Editing an antibody against a DUF6984 domain-containing protein

A tryptophan on a strand of the target, a DUF6984 domain-containing protein from unclassified Bacteroidota, lies against the light chain of the starting antibody Fv. The heavy chain meets a methionine and several charged residues.

Target sequence: MRKLYQKEKLLINCILEGKSHEYDIENLYVSEMNDGGMGSLYFIMEDKDEHYRKMGRMIVEKQFLDTDNVPILVSLNVDEDGYLFELDIWRADFGIILEYPTC

Starting design: VH: EVKLVESGGGLGQPGGSLRLSCATSGFTLGDHKMNWARQPPGKALEWLGFIDDEDNGDTTEYSASVKGRFTISRDNSQGILYLQMNTLRAEDSATYYCARNLGHSMDYWGQGTSVTVSS VL: DVLMTQTPLSLPVSLGDQASISCRFSQSLLKEGELVLMEWYLQKSGQSPKLLIYKATNRDSGVPDRFSGSGSGTDFTLKISRVEAEDLGVYYCFQKTDDYRTFGGGTKLEIK

Modelled complex:
Amino acid sequence: MRKLYQKEKLLINCILEGKSHEYDIENLYVSEMNDGGMGSLYFIMEDKDEHYRKMGRMIVEKQFLDTDNVPILVSLNVDEDGYLFELDIWRADFGIILEYPTC
Amino acid sequence: EVKLVESGGGLGQPGGSLRLSCATSGFTLGDHKMNWARQPPGKALEWLGFIDDEDNGDTTEYSASVKGRFTISRDNSQGILYLQMNTLRAEDSATYYCARNLGHSMDYWGQGTSVTVSS
Amino acid sequence: DVLMTQTPLSLPVSLGDQASISCRFSQSLLKEGELVLMEWYLQKSGQSPKLLIYKATNRDSGVPDRFSGSGSGTDFTLKISRVEAEDLGVYYCFQKTDDYRTFGGGTKLEIK
């Protein structure tokens, strides 16, 4: 469990665009997913039982190209109560991200 | 609990029209892309189209088989998705399903409503 | 050109067997660098379809780990490590690209 890195905050605010003021991410805690080096994150809520948190909906999605032109799909998901749940980063060939997505 | 219930199926005439409804509950309809699909008796599933979420302007896309004849719409305040089927053909006879997107995929489907177009 | 081929059409098994289902998208119909999103659905007799796998390999919530998806590019596989009675039915792959959204022809998983 750790706070977001600056590059992660920049990515999240970029894909949120006009919605960024709806989510305060500066002091959120995350845990890294075991996704083969693609950089996906779970958002941690210490006052909630994580066994009962489920994805409620995807609020934004943006496609990027890695330096070798392989697509990267970045999605930000909230739980059923509307709280940030997951940052999903998926490189279409399941390889390691060569360059972290930026706007 | 997420629930989708299709209705409005029945017997149609070639060249005629039908309007199907999909009543939704357990989620906010306008927050989700919604799909229609169909399955003729004994045949494979066919995707027909979607309506995008409200933040994306409720824009629609259609398969080539129904584009220009079918229209997807919804009433987000009532939680009802619609399929307007015009210029019906015998090949439109099928069970029709509505389905919710969770992200990219259709995670919840209704039980379906049957449409028969007489030949 | 055939857009997508799902094989086999019928897959007779004994309970406890491993099962494998293939879905192949025509590479000639893809643009350079085009993303293919592949999903797998199960439709049991008399029921509506149910999502199993999205983004080729991700299991939906509540899907047992005996189901695994693999593949990338144009060739995708769904495997069931030990078939149980509740797994019987018709499996569909579903692909999404810029220009196409298509179900495969289906694979009926049934007892020998």
């Amino acid at each position: 469990m750790r706070k977001l890195y600056q590059k992660e905050k920049l990515l999240i605010n970029c894909i949120l665009e006009g919605k960024s003021h709806e989510y305060d991410i500066e002091n959120l805690y995350v845990s890294e997913m075991n996704d083969g080096g693609m950089g996906s994150l779970y958002f941690i809520m210490e006052d909630k039982d994580e066994h009962y948190r489920k994805m409620g909906r995807m609020i934004v999605e943006k496609q990027f190209l890695d330096t070798d032109n392989v697509p990267i799909l970045v999605s930000l998901n909230v739980d059923e109560d509307g709280y940030l749940f997951e940052l999903d980063i998926w490189r279409a060939d399941f390889g390691i991200i060569l360059e972290y997505p930026t706007c | 609990e997420v629930k989708l219930v299709e209705s409005g199926g029945g017997l149609g005439q070639p060249g005629g029209s039908l309007r199907l409804s999909c009543a939704t509950s357990g989620f906010t309809l306008g927050d989700h892309k919604m799909n229609w699909a169909r399955q003729p008796p004994g045949k494979a599933l066919e995707w027909l189209g979607f309506i995008d979420d409200e933040d994306n302007g409720d824009t629609t896309e259609y398969s080539a088989s129904v584009k220009g004849r079918f229209t997807i719409s919804r009433d987000n305040s009532q939680g009802i998705l619609y399929l307007q089927m015009n210029t019906l053909r015998a090949e439109d006879s099928a069970t029709y399903y509505c389905a919710r997107n969770l992200g990219h995929s259709m995670d919840y489907w209704g039980q379906g409503t049957s449409v028969t177009v007489s030949s | 050109d055939v857009l997508m081929t799902q094989t086999p059409l019928s897959l007779p098994v004994s309970l406890g067997d491993q099962a494998s289902i293939s879905c192949r998208f025509s590479q000639s119909l893809l643009k350079e660098g085009e993303l293919v999103l592949m999903e797998w659905y199960l439709q049991k007799s008399g029921q509506s379809p149910k999502l199993l796998i999205y983004k080729a390999t991700n299991r939906d919530s509540g899907v047992p780990d005996r189901f695994s998806g693999s593949g990338s590019g144009t060739d995708f596989t769904l495997k069931i490590s030990r078939v149980e009675a509740e797994d019987l039915g018709v499996y569909y792959c579903f692909q999404k690209t810029d220009d196409y959204r298509t179900f495969g022809g289906g694979t009926k998983l049934e007892i020998k």

All structures here are computed, and each effect on binding is estimated from those models rather than measured. H: and L: mark the antibody's heavy and light chains, each numbered sequentially; target residues have no prefix. Each edit is made to the working design, the best so far.

1. What does tryptophan do in place of H:Asp31, a CDR-H1 residue that lies against Arg57 and forms a salt bridge with it? Prediction: Binding is improved, and the edit is kept. The salt bridge goes, but contact with Arg57 remains, perhaps because a broad aromatic ring suits arginine's flat, charged end.

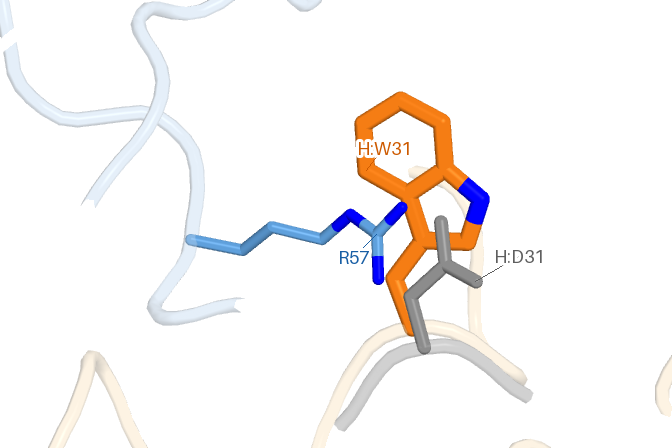
Tryptophan (orange) in place of H:Asp31 (gray), with the target's Arg57 (blue). Throughout, dashed lines are the polar contacts of just the one model drawn; the text follows the consensus of the predictions, so the two can differ.

2. H:Ser105 in CDR-H3 has no lasting contact with the target. What happens with arginine in its place? Prediction: The edit improves binding and joins the working design. Arginine only grazes Met55, while H:His104 and L:Leu35 lose contact with Leu73, so the contacts do not explain the gain.

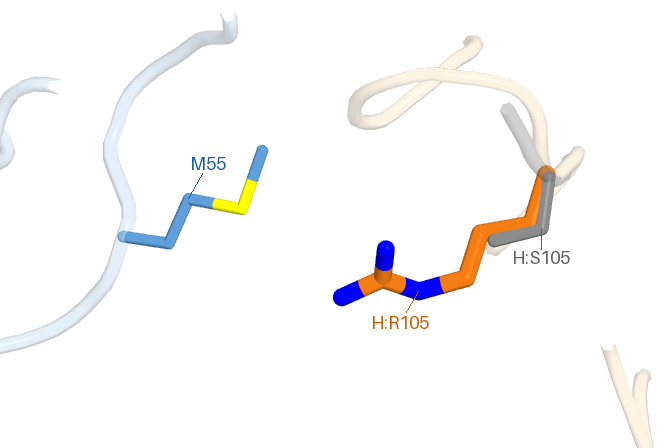
Arginine in place of H:Ser105, with Met55.

3. How does serine fare in place of H:Leu102, which rests on Met55 from CDR-H3? Prediction: Binding is greatly reduced. Serine still meets Met55 and hydrogen-bonds to the Gly56 backbone, but the antibody shifts. Among other changes, a salt bridge forms between H:Arg105 and Glu86 while one between H:Asp55 and Lys19 breaks. A small polar group probably covers methionine poorly.

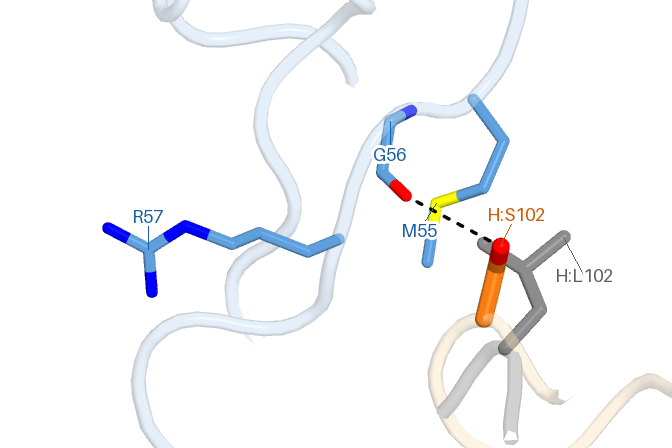
Serine in place of H:Leu102, with Met55, Gly56 and Arg57.

4. L:Lys55 in CDR-L2 forms a salt bridge with Asp88 and lies against Trp90. What follows from isoleucine in its place? Prediction: There is a large reduction in binding. The model gives no reliable placement, so new contacts cannot be read, but leaving Asp88 without its positive partner is a plausible cause.

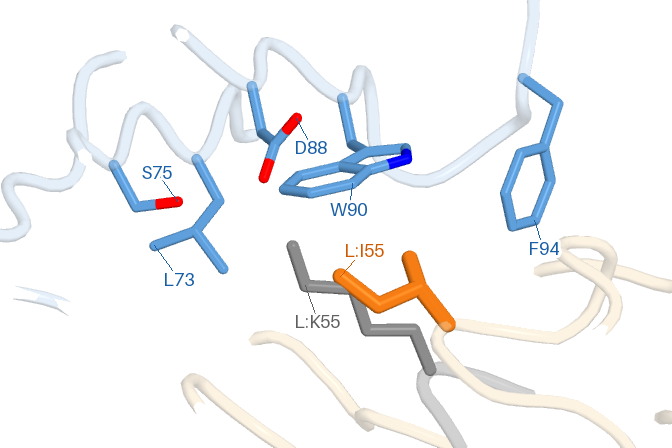
Isoleucine in place of L:Lys55, with Asp88, Trp90 and nearby target residues.

5. What about asparagine in place of H:Arg105, which just brushes Met55? Prediction: Binding is reduced. Asparagine makes no persistent target contact, although H:His104 regains Leu73. Arginine's length or charge may supply something this shorter, neutral side chain lacks.

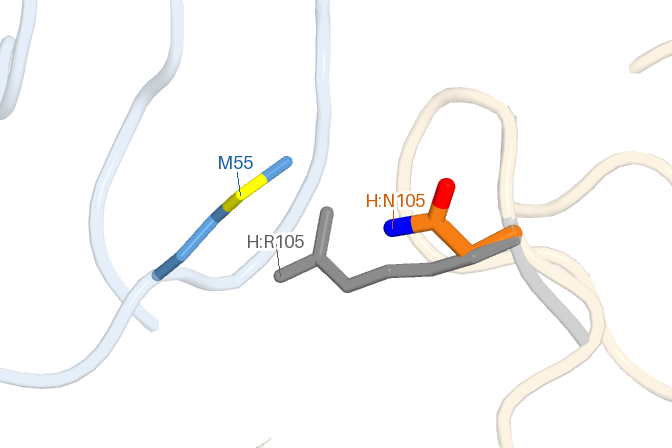
Asparagine in place of H:Arg105, with Met55.

6. L:Leu37 in CDR-L1 sits against Trp90. How does isoleucine in its place compare? Prediction: Binding is essentially unchanged, and leucine stays. Isoleucine also meets Trp90, while contact with Gly56 passes from H:Trp31 to H:Leu102. The two equally sized hydrophobic side chains seem interchangeable here.

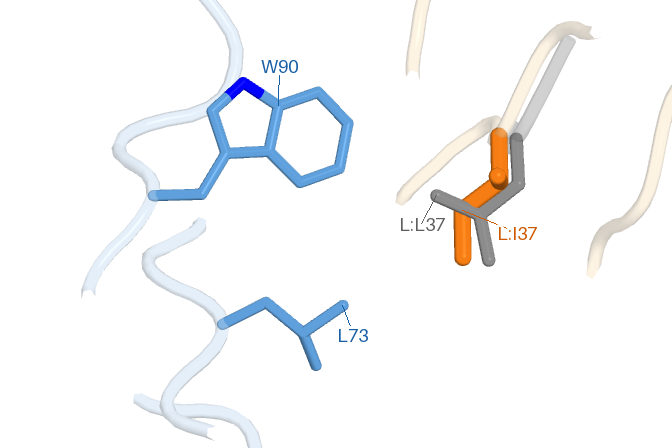
Isoleucine in place of L:Leu37, with Leu73 and Trp90.

7. What comes of alanine in place of H:Arg105, given arginine's faint contact with Met55? Prediction: This design has reduced binding. Alanine does not steadily reach the target, though L:Leu35 recovers Leu73. Arginine may act through overall charge or loop shape, but the contacts do not settle this.

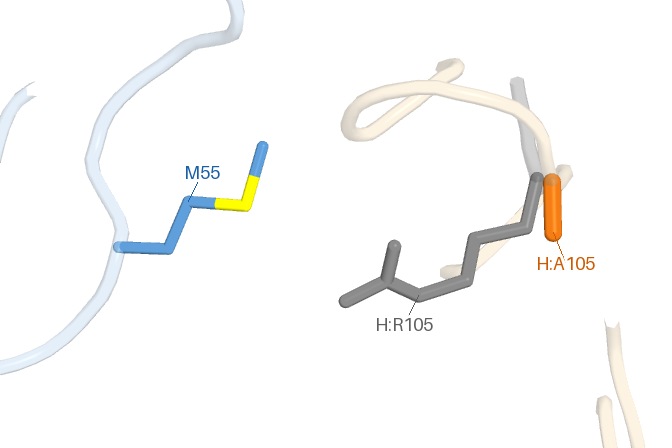
Alanine in place of H:Arg105, with Met55.

8. H:Asp53 in CDR-H2 has no regular partner on the target. What does tyrosine do in its place? Prediction: The edit leaves binding about unchanged and is not kept. Tyrosine settles against Arg57 and L:Leu35 meets Leu73, but the salt bridge from H:Asp55 to Lys19 disappears. The gains and the loss may cancel.

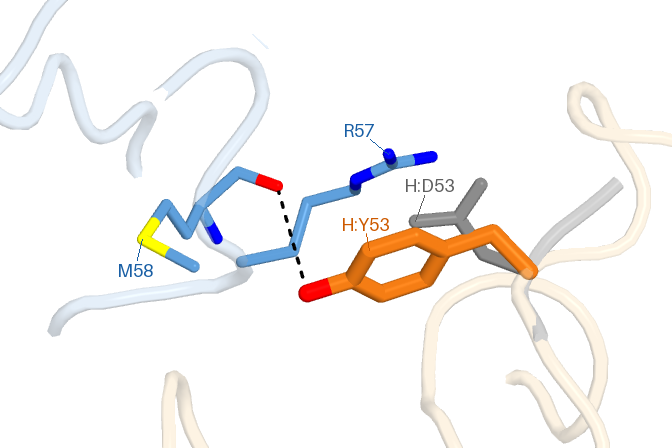
Tyrosine in place of H:Asp53, with Arg57 and Met58.

9. How does the design respond to valine in place of H:Leu102, the residue resting on Met55? Prediction: Binding is reduced. Valine still touches Met55 and L:Leu35 picks up Leu73, but H:Trp31 loses Gly56. Hydrophobic character alone seems insufficient, and leucine's extra reach probably matters.

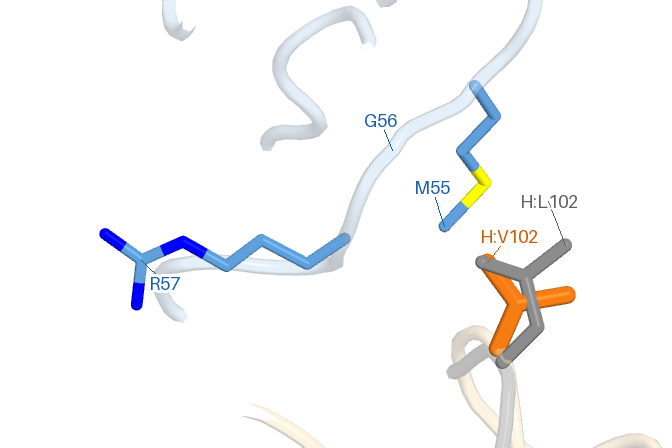
Valine in place of H:Leu102, with Met55, Gly56 and Arg57.

10. In the working design, L:Leu35 of CDR-L1 leans on Trp90. What changes with phenylalanine in its place? Prediction: Binding is improved, and the edit carries forward. The ring touches Pro71, Leu73, Trp90 and Ala92, and likely covers this nonpolar patch more fully than leucine. Elsewhere, H:His32 gains Arg57, and H:Leu102 takes over the Gly56 contact from H:Trp31.

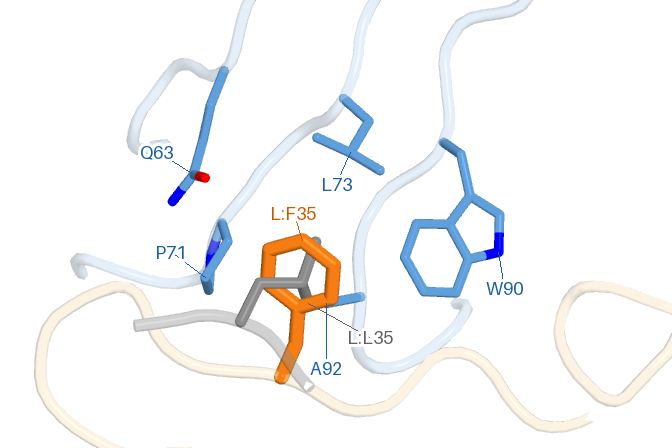
Phenylalanine in place of L:Leu35, with Pro71, Leu73, Trp90 and Ala92.

11. What does phenylalanine do in place of L:Leu37, another partner of Trp90? Prediction: It reduces binding. The ring reaches both Leu73 and Trp90, L:Phe35 adds Ile72, and L:Ser72 meets Phe94. However, L:Thr57 loses Phe94 and H:His32 loses Arg57, suggesting that extra bulk here disturbs the fit elsewhere.

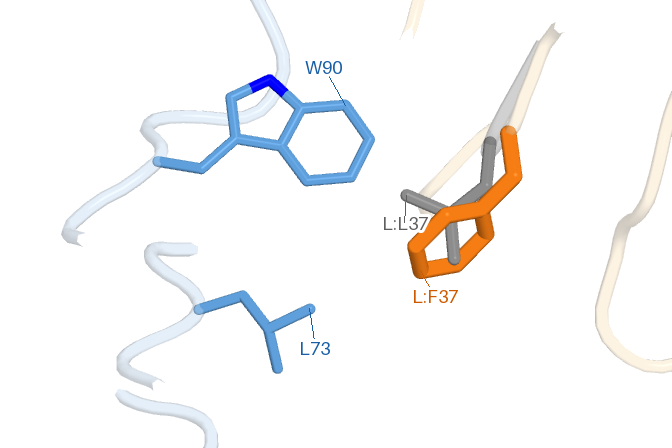
Phenylalanine in place of L:Leu37, with Leu73 and Trp90.

12. H:Arg100, at the base of CDR-H3, makes no sustained target contact. What is the effect of tyrosine in its place? Prediction: Binding is sharply reduced. Tyrosine finds no stable partner either, and H:His32 loses Arg57. That hardly explains so large a drop; the arginine may support the loop's shape from within the antibody.

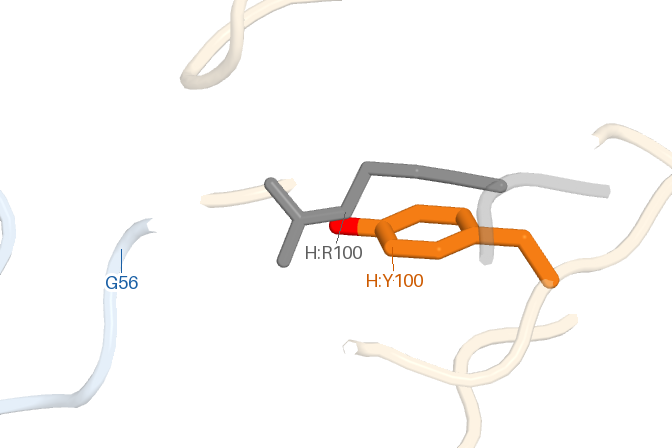
Tyrosine in place of H:Arg100, with Gly56.

13. What about tyrosine in place of L:Leu30, a CDR-L1 residue with no consistent hold on the target? Prediction: Reduced binding follows. Tyrosine merely skims Val70 and Pro71. The contacts offer no clear cause, though leucine may help position the loop carrying L:Phe35.

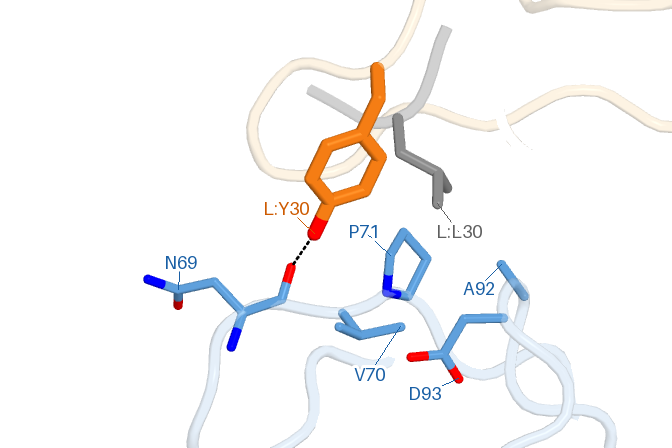
Tyrosine in place of L:Leu30, with Val70, Pro71 and nearby target residues.

14. L:Thr57 in CDR-L2 lies against Phe94. How does alanine fare in its place? Prediction: Binding is reduced. Alanine still touches Phe94, H:Trp31 gains Gly56 and L:Ser72 gains Asp93, while H:His32 loses Arg57. The smaller side chain probably covers less of the Phe94 ring.

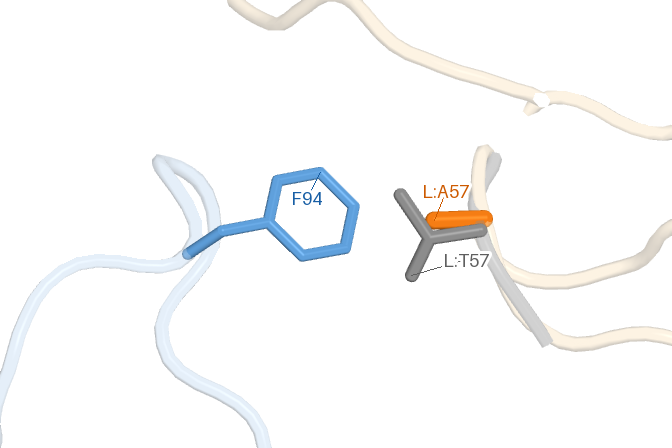
Alanine in place of L:Thr57, with Phe94.

15. What happens with arginine in place of H:Gly103, where CDR-H3 lightly touches Met55 and Met58? Prediction: The edit greatly reduces binding. The modelled arrangement is too uncertain to assign contacts. There may be no room for a long side chain, or the loop may need glycine's backbone freedom.

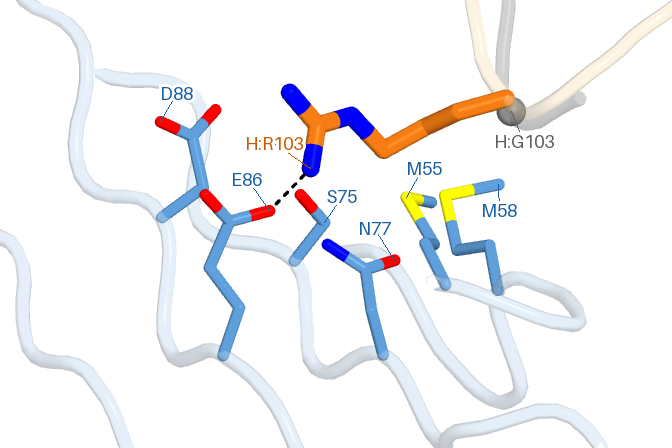
Arginine in place of H:Gly103, with Met55, Met58 and nearby target residues.

16. H:Arg105 still makes only glancing contact with Met55. What does the original serine do in its place now? Prediction: Binding is much reduced. Serine has no lasting target contact. The result agrees with designs 2, 5 and 7 in favoring arginine, for reasons the contacts leave open.

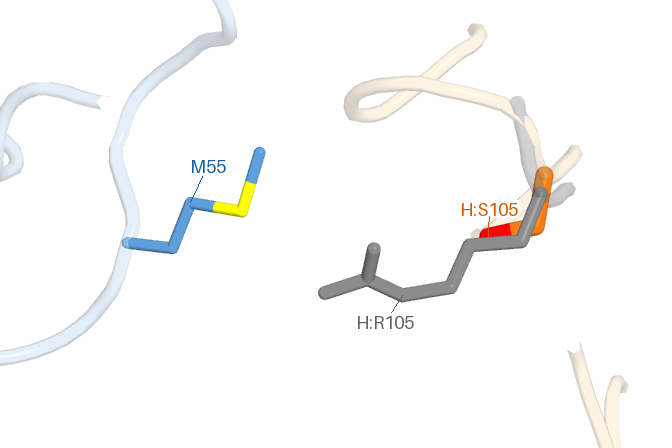
Serine in place of H:Arg105, with Met55.

17. How does leucine behave in place of L:Lys55, which pairs with Asp88 and rests on Trp90? Prediction: A large reduction in binding results. Leucine keeps the Trp90 contact and H:His104 gains Leu73, but the salt bridge is gone. Together with the isoleucine design, this suggests that hydrophobic contact cannot replace lysine's charge.

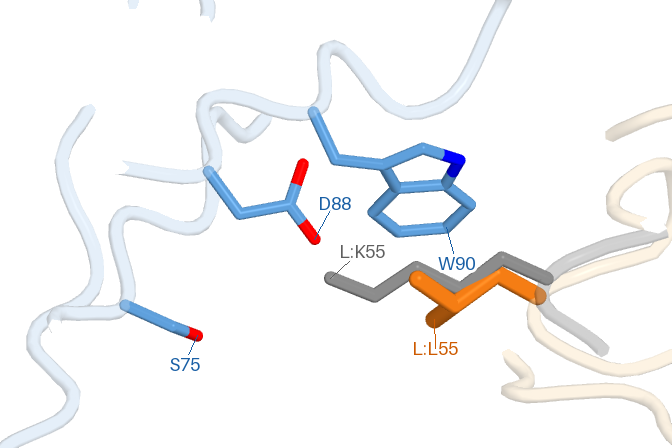
Leucine in place of L:Lys55, with Ser75, Asp88 and Trp90.

18. H:His104 in CDR-H3 sits against Glu61 and hydrogen-bonds to it. What comes of lysine in its place? Prediction: Binding is strongly reduced. Lysine stays against Glu61 and even forms a salt bridge, so the contacts alone do not account for the loss. Histidine's compact ring may fit better than a flexible chain whose charge is costly to remove from water.

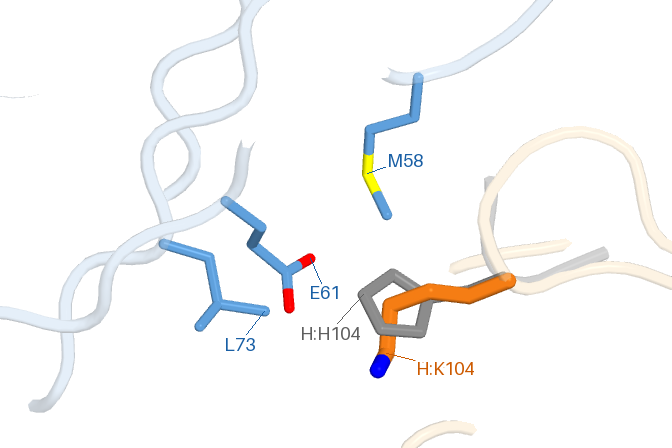
Lysine in place of H:His104, with Met58, Glu61 and Leu73.

The best overall is design 10, with tryptophan in place of H:Asp31, arginine in place of H:Ser105 and phenylalanine in place of L:Leu35. Its predicted binding is greatly improved over the start, and its interface is modelled with confidence.

Final design: VH: EVKLVESGGGLGQPGGSLRLSCATSGFTLGWHKMNWARQPPGKALEWLGFIDDEDNGDTTEYSASVKGRFTISRDNSQGILYLQMNTLRAEDSATYYCARNLGHRMDYWGQGTSVTVSS VL: DVLMTQTPLSLPVSLGDQASISCRFSQSLLKEGEFVLMEWYLQKSGQSPKLLIYKATNRDSGVPDRFSGSGSGTDFTLKISRVEAEDLGVYYCFQKTDDYRTFGGGTKLEIK

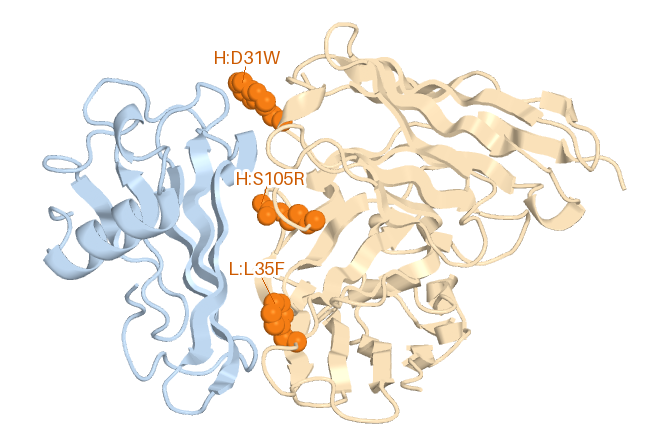
The final complex, with the target pale blue, the antibody pale orange and the side chains that differ from the start as orange spheres.

On the light chain, the predictions favor nonpolar cover around Trp90: phenylalanine at L:35, extending to Pro71, Leu73 and Ala92, and leucine or isoleucine at L:37. They also favor lysine at L:55 to pair with Asp88, and threonine over alanine at L:57, which joins L:Ala56 against Phe94.

On the heavy chain, they favor tryptophan at H:31 against Arg57, leucine at H:102 against Met55, glycine at H:103 and histidine at H:104 facing Glu61. The final model also has H:His32 hydrogen-bonded to the Gly56 backbone and H:Asp55 paired with Lys19. H:Arg100, H:Arg105 and L:Leu30 are preferred despite little or no target contact.

The predictions argue against removing the charge at L:55, shrinking H:102, or adding bulk at H:103 or L:37. A new hydrogen bond or salt bridge is not enough by itself to improve predicted binding at this site.